The target is a DUF6922 domain-containing protein from Chitinophagaceae.

Target sequence: MVPNLDKGLFWDWRYDEVDWQKTYRSVIERVLERGTKQEWEEIIRFYGMPKIVTALKDEIKFLPDYIIEEVSSYFNIRKEEMACFIRKQSRKGQWI

Starting nanobody, numbered sequentially along the chain: QVQLVESGGGVVQPGRSLRLSCAASGFTEPIYVIGWYRQAPGKQRELVARITSRFGVTYYADSVKGRFTISRDNSKNTMYLQMNSLKPEDTAVYYCAAIAGGQYGDDYTHWGQGTQVTVSS

The predicted pose of the binder on its target:
Amino acid sequence: MVPNLDKGLFWDWRYDEVDWQKTYRSVIERVLERGTKQEWEEIIRFYGMPKIVTALKDEIKFLPDYIIEEVSSYFNIRKEEMACFIRKQSRKGQWI
Amino acid sequence: QVQLVESGGGVVQPGRSLRLSCAASGFTEPIYVIGWYRQAPGKQRELVARITSRFGVTYYADSVKGRFTISRDNSKNTMYLQMNSLKPEDTAVYYCAAIAGGQYGDDYTHWGQGTQVTVSS
Repeated sequence: MVPNLDKGLFWDWRYDEVDWQKTYRSVIERVLERGTKQEWEEIIRFYGMPKIVTALKDEIKFLPDYIIEEVSSYFNIRKEEMACFIRKQSRKGQWI
Repeated sequence: QVQLVESGGGVVQPGRSLRLSCAASGFTEPIYVIGWYRQAPGKQRELVARITSRFGVTYYADSVKGRFTISRDNSKNTMYLQMNSLKPEDTAVYYCAAIAGGQYGDDYTHWGQGTQVTVSS
């Protein structure tokens, strides 16, 4: 089963060899950064909301600040609950 | 050729309003976010406000929340900053800035030339 996503999002991958279920973290990350509104809807349809929310809270460690703001608003998740935000606050505190 | 052109700056008294405009042209790659930075004499440039292209999500610096409003007119490819209740502390050069996609996934920031805003008696 293959999600309906523009091949251009994955220009640096071997598109025909992608395991869409095993690579979900990277696929979600790429779509959140560069995908259209419709592609955001497509990853929700393909992966399901629970898997995306779990990935955002626990697994996706790197998103630009403006993307964090969009994700927080779109998914109704507090920034403080997101793994990528927690990572940034921790690094800011010391550079620990 | 990529250009961001600011306009609308000027000298105003405290408590007055100004509206800044930023016209974008020549972009061949998606603009992900566009906004305003400002730099006062002797200070570091700071982010004032930004708005994302995809969902229109806004950010405002604490010092301007409730007074400034960022918006876009996509039909004119123009972004605006409505600045109300201006204070002397808002005196700065205001720069339009956009983050756009690059080839191979590199993002890059484009800057305008700046427009002066002076708030003084």

All structures and outcomes described here were computed, and none was measured.

## Variant 1: position 59

The first mutation was Y to N at position 59, in the binder's CDR2, where the tyrosine only grazed target E69. The bottom line was improved predicted binding, and this variant became the template, the design on which further mutations were made. N59 held no steady contact and the binder shifted on the target, so the gain may have come from the new placement.

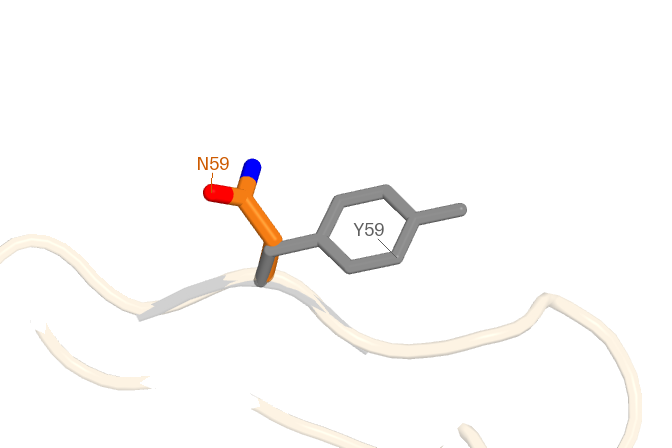
Y to N at position 59, with the old binder laid onto the new pose: old side chain gray, new orange, and no target residue (blue in other close-ups) near enough to draw. The close-ups each come from a single predicted structure, whose polar contacts are dashed; the text goes by what most predictions agree on, which may be fewer bonds.

## Variant 2: position 35

G to I at position 35 changed a CDR1 residue with no steady target contact. This mutation seemed highly unfavorable to predicted binding and was dropped. The binder could no longer be placed with confidence. Lost contacts could not explain this, but a branched side chain may not have fitted where glycine sat.

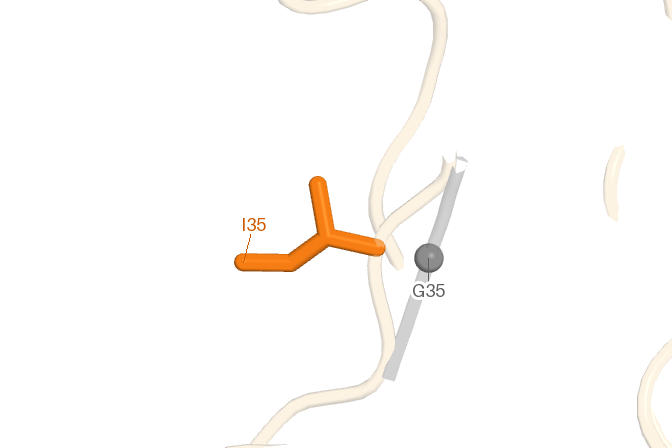
G to I at position 35, laid onto the template's pose, with no target residue near enough to draw.

## Variant 3: positions 29, 104 and 107

E to F at position 29, in CDR1, came with Y to W at position 104 and D to R at position 107, both in CDR3. None of the old residues touched the target steadily in the template. Once these mutations were in the sequence, predicted affinity was much lower, and the template stood. No reliable pose emerged, and the loss could not be assigned to any one change.

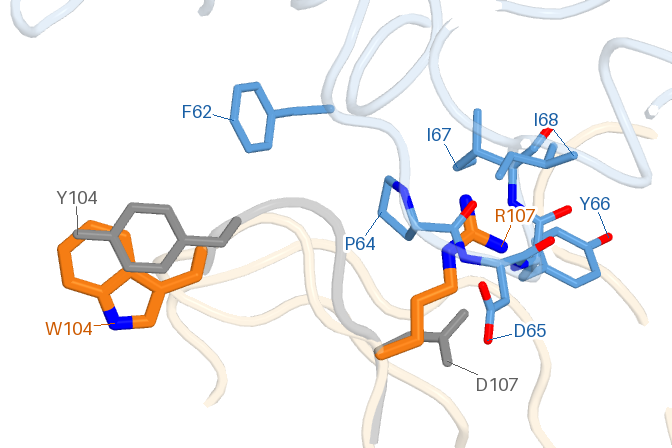
Y to W at position 104 and D to R at position 107, laid onto the template's pose near target F62 and P64 through I68.

## Variant 4: positions 33, 105 and 107

This variant combined V to L at position 33 in CDR1 with G to E at position 105 and D to G at position 107 in CDR3. V33 had rested on target Y66, G105 had brushed target P64, and D107 had no steady partner. The net result was far poorer predicted binding, so none was kept. The modelled complex was too uncertain to interpret, and the three effects could not be separated.

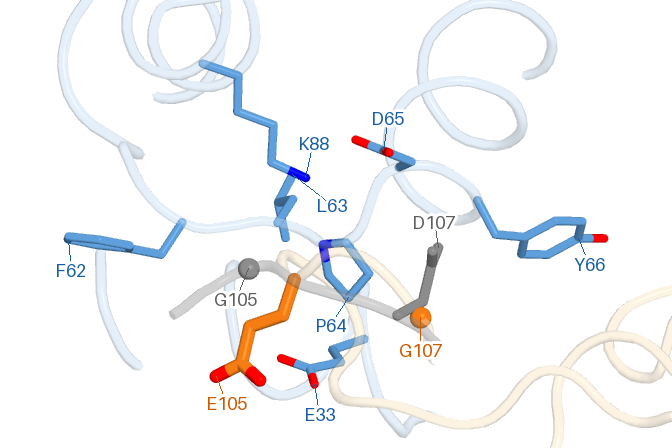
G to E at position 105 and D to G at position 107, laid onto the template's pose near target E33, F62 through Y66, and K88.

## Variant 5: position 32

Y to V at position 32 replaced a CDR1 ring that lay against target Y66. Placed in the template, it appeared very unfavorable to modelled binding and was discarded. No dependable pose was found. Valine was perhaps too short to reach across to the target's tyrosine.

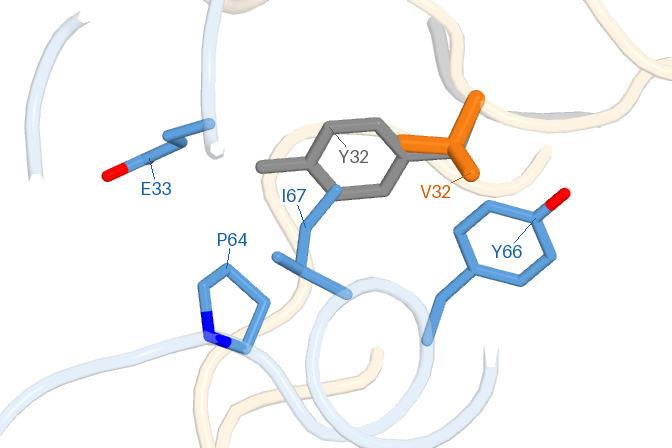
Y to V at position 32, laid onto the template's pose near target E33, P64, Y66 and I67.

## Variant 6: positions 29, 32 and 59

E to S at position 29 and Y to R at position 32 were joined by N to Y at position 59, a reversal of the first mutation. Of the outgoing residues, only Y32 had a steady partner, target Y66. With all three in place, predicted affinity was higher, and this became the template.

S29 made no steady contact, Y59 grazed target E69, and R32 lay against target Y66 and R34, despite sharing the latter's charge. The pose shifted again: binder R50 met target I96, while target R34 gained a hydrogen bond from the binder's G105 backbone and a salt bridge from its D107. These contacts plausibly helped, though this variant alone could not single out a mutation.

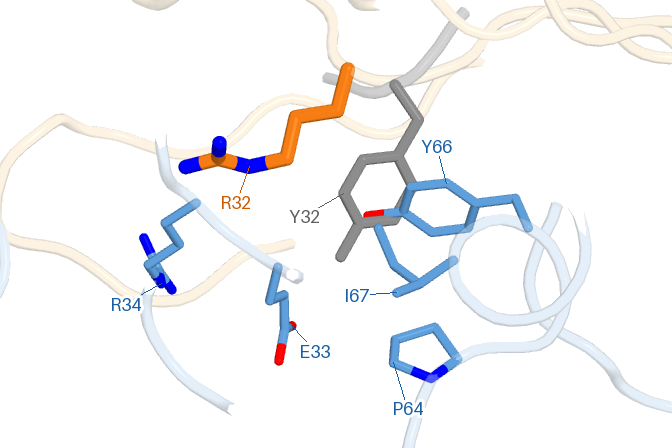
Y to R at position 32, with target E33, R34, P64, Y66 and I67.

## Variant 7: position 35

G to I at position 35 was tried in the new template, where the glycine still had no steady target contact. The prediction came down to much poorer binding, and glycine stayed. Again the binder had no reliable placement. The same result in two backgrounds suggested a need for very little bulk here, possibly for the nanobody's own structure.

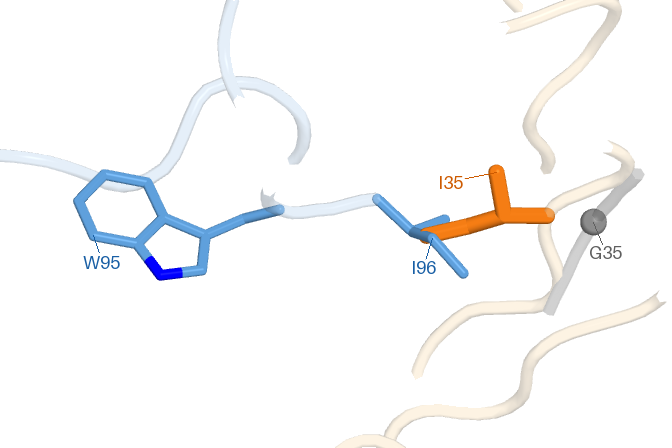
G to I at position 35, laid onto the template's pose near target W95 and I96.

## Variant 8: position 106

D to G at position 106 removed a CDR3 carboxylate from a residue that only skimmed target R34. It seemed inconsequential for predicted binding, and the template kept D106. Glycine skimmed the same residue, while binder R50 lost its contact with target I96. Neither that contact nor the aspartate's charge appeared to contribute much.

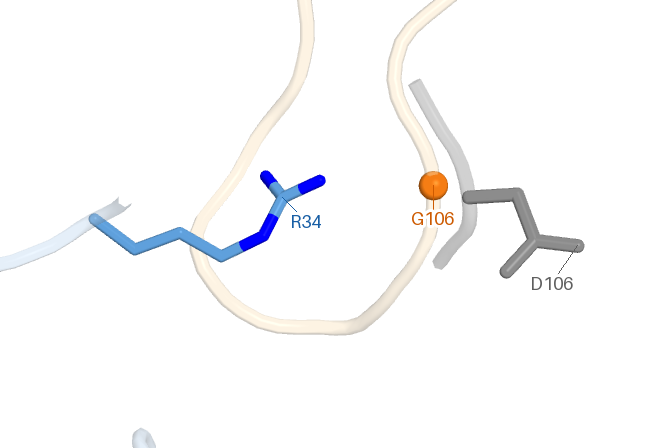
D to G at position 106, beside target R34.

## Variant 9: position 55

F to Y at position 55 added a hydroxyl to a CDR2 ring nestled among target K37, W40, E70 and Y74. The F55 backbone also hydrogen-bonded to target E70. Once tyrosine was in, computed affinity was far lower, and the mutation was rejected. No trustworthy pose remained. The pocket may have lacked either room or a hydrogen-bond partner for the hydroxyl.

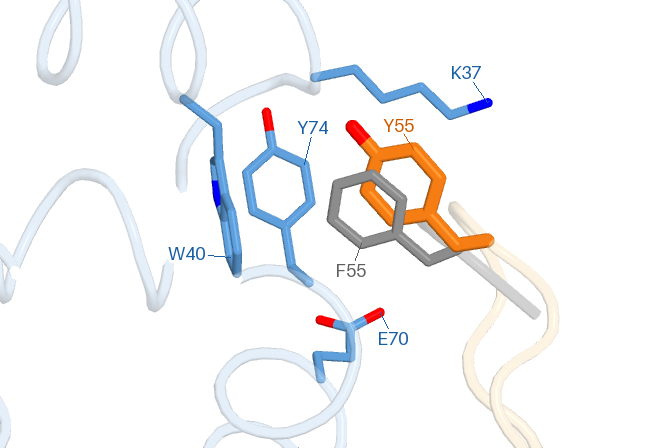
F to Y at position 55, laid onto the template's pose among target K37, W40, E70 and Y74.

## Variant 10: position 55

F to Q at position 55 exchanged the ring in that same pocket for a flexible, polar side chain. The upshot was far poorer predicted binding, so F55 remained. The binder's placement was again uncertain. Glutamine probably could not replace the flat, nonpolar surface that phenylalanine offered to target W40 and Y74.

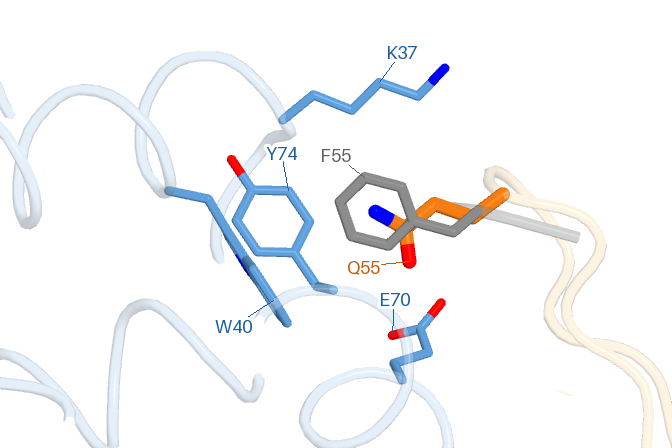
F to Q at position 55, laid onto the template's pose among target K37, W40, E70 and Y74.

## Variant 11: position 52

T to M at position 52 altered a CDR2 residue that touched target Y66 and E70 and hydrogen-bonded to the latter. It looked strongly unfavorable to predicted binding and was not kept.

Methionine touched both residues but lost the hydrogen bond. Nearby, binder R54 gained a hydrogen bond to the backbone of target E33, and binder Y59 took over from V57 against target E69. These adjustments apparently could not make up for trading a small hydroxyl-bearing side chain for a long nonpolar one.

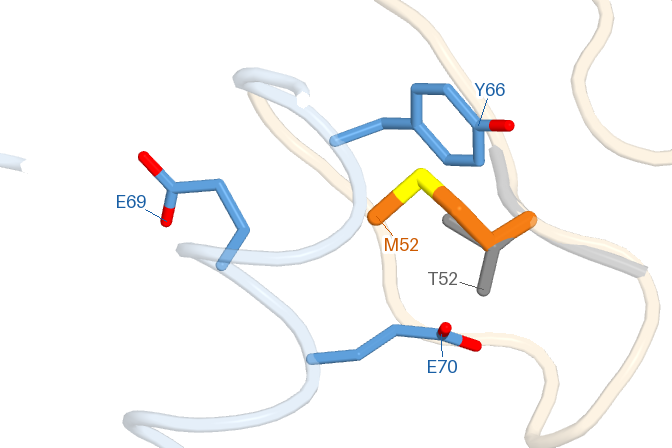
T to M at position 52, with target Y66, E69 and E70.

## Variant 12: position 54

R to D at position 54 reversed a charge in CDR2. The arginine had hydrogen-bonded to the target backbone at L32 and G35, leaned on target W40 and E70, and formed a salt bridge with that glutamate. With aspartate in the sequence, expected affinity was much lower, and R54 was retained. No convincing pose was obtained. Aspartate was presumably repelled by target E70, and its short side chain could not donate those hydrogen bonds.

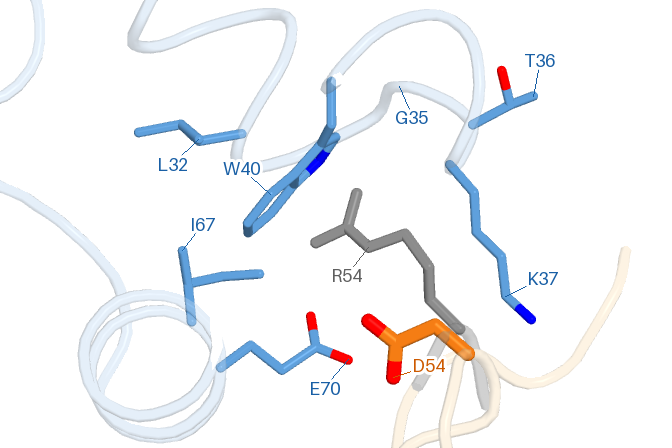
R to D at position 54, laid onto the template's pose near target L32, G35, W40 and E70.

## Variant 13: position 99

I to M at position 99 changed a CDR3 residue lying against target Y66 and I96. The bottom line was better predicted binding, and the variant became the template.

M99 kept target Y66 and reached target W95 instead of I96. Binder Q103 gained contact with target L9, while binder R50 left target I96 and the G105 backbone lost its bond to target R34. An unbranched, flexible side chain may have let CDR3 settle more comfortably.

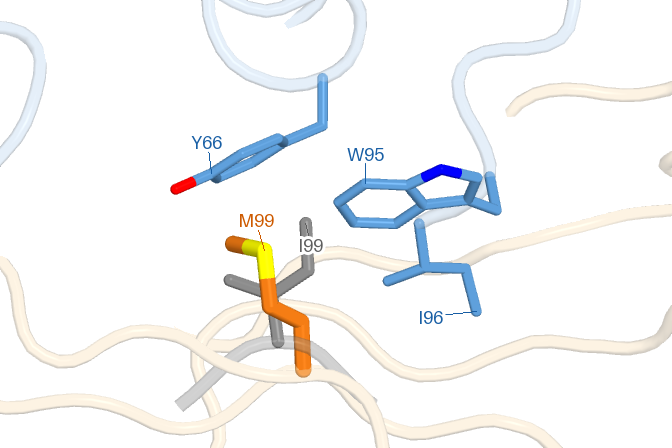
I to M at position 99, with target Y66, W95 and I96.

## Variant 14: position 32

R to Y at position 32 restored the starting residue in place of an arginine that touched target Y66 and sat near the positive target R34. In this template, the mutation seemed very unfavorable to computed binding, so R32 stayed.

Tyrosine still touched target Y66, but binder Q103 lost target G8 and L9, and the backbone hydrogen bond to target R34 passed from binder G102 to G105. Arginine may therefore have helped by supporting the arrangement of CDR3, outweighing any repulsion between like charges.

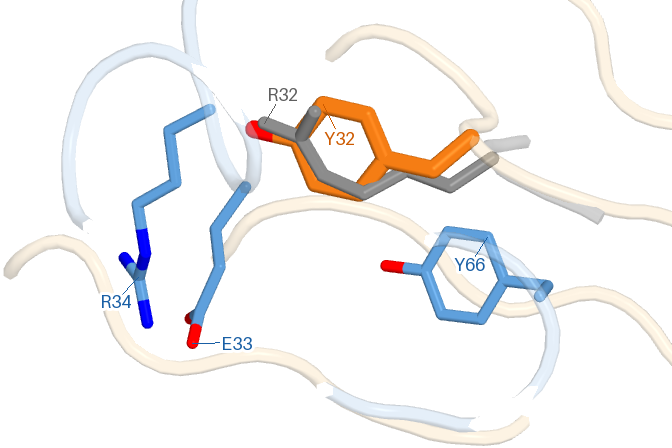
R to Y at position 32, with target E33, R34 and Y66.

## Variant 15: position 33

V to F at position 33 enlarged a CDR1 side chain resting on target Y66. Once phenylalanine was present, predicted affinity was higher, and the mutation joined the template.

F33 kept the same partner, probably offering it a broader, aromatic surface. Elsewhere, binder R50 gained a hydrogen bond to the backbone of target I96, and binder Y59 replaced binder Y37 against target W95, so part of the benefit may have been indirect.

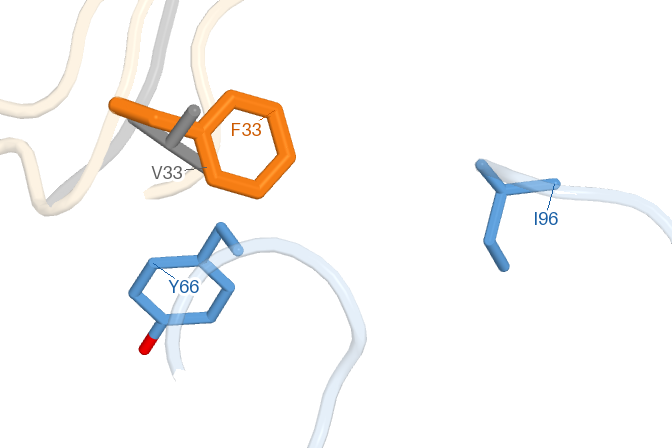
V to F at position 33, with target Y66 and I96.

## Variant 16: position 55

F to Y at position 55 was repeated in the updated template, where F55 still sat among target K37, W40, E70 and Y74. The result was much poorer predicted binding, and the template was unchanged. As before, no reliable pose emerged, reinforcing the inference that this pocket suited an unsubstituted, nonpolar ring.

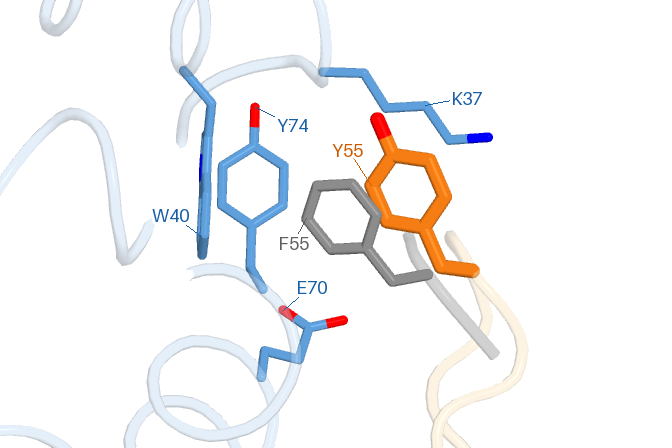
F to Y at position 55, laid onto the updated template's pose among target K37, W40, E70 and Y74.

## Variant 17: position 52

T to V at position 52 swapped a hydroxyl for a methyl group in the residue that touched target Y66 and hydrogen-bonded to target E70. It appeared highly unfavorable to predicted binding and was set aside. The binder could not be positioned confidently. Because valine is nearly threonine's shape, this pointed to the hydrogen bond more clearly than methionine had.

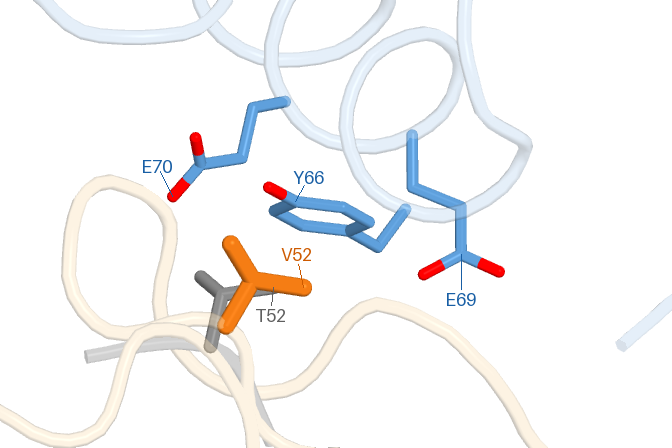
T to V at position 52, laid onto the template's pose near target Y66, E69 and E70.

## Variant 18: position 59

Y to N at position 59 returned in a template whose tyrosine now lay against target E69 and W95. With asparagine in place, predicted affinity was lower, and Y59 was kept.

N59 touched target E69 but not W95. Binder L47 lost target I96, and binder R50 lost both its salt bridge to target E69 and its hydrogen bond to the I96 backbone. The mutation had helped when the ring did little, so its effect seemed to depend on the surrounding contacts.

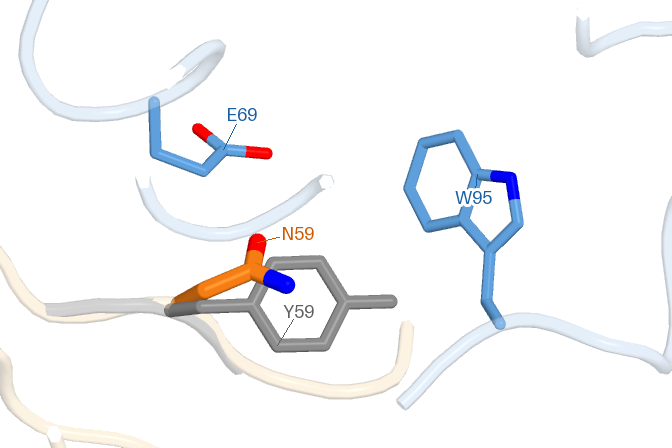
Y to N at position 59, with target E69 and W95.

## The overall ranking and the target's preferences

Variant 15 ranked highest, with far better predicted binding than the start. It carried E to S at position 29, Y to R at position 32, V to F at position 33 and I to M at position 99, although the serine was never tested alone.

Final sequence: QVQLVESGGGVVQPGRSLRLSCAASGFTSPIRFIGWYRQAPGKQRELVARITSRFGVTYYADSVKGRFTISRDNSKNTMYLQMNSLKPEDTAVYYCAAMAGGQYGDDYTHWGQGTQVTVSS

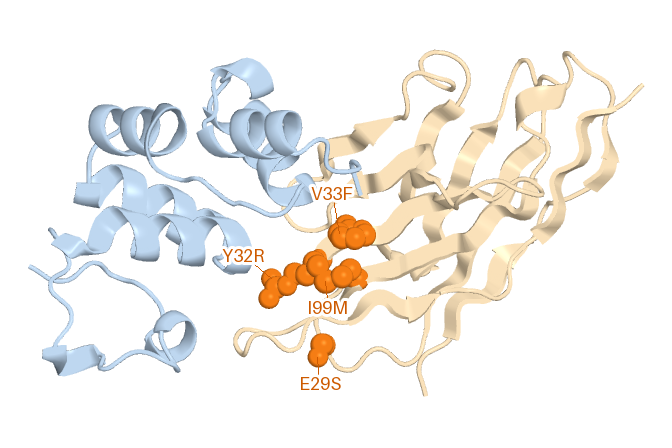
The whole final complex, with the target pale blue, the binder pale orange and side chains that differ from the start as orange spheres.

The predictions favored a binder centered on the target helix bearing Y66, E69 and E70. Around target E70, CDR2 did best with a small hydrogen-bonding threonine at 52, a long, positive arginine at 54 and a nonpolar phenylalanine at 55. Around target Y66, the preferred binder residues were arginine at 32, an aromatic ring at 33 and flexible methionine at 99.

In that setting, tyrosine was favored at binder position 59, where it joined R50 in linking target E69 to the target's W95 and I96 loop. CDR3 completed the modelled interface, with G102 and D107 engaging target R34, and Q103 and Y104 covering the target's G8, L9 and W11 patch, though none of these four was mutated alone.

The predictions argued against bulk at binder position 35, valine or tyrosine at 32, loss of the hydroxyl at 52, a negative charge at 54 and polar groups at 55, even a single added hydroxyl.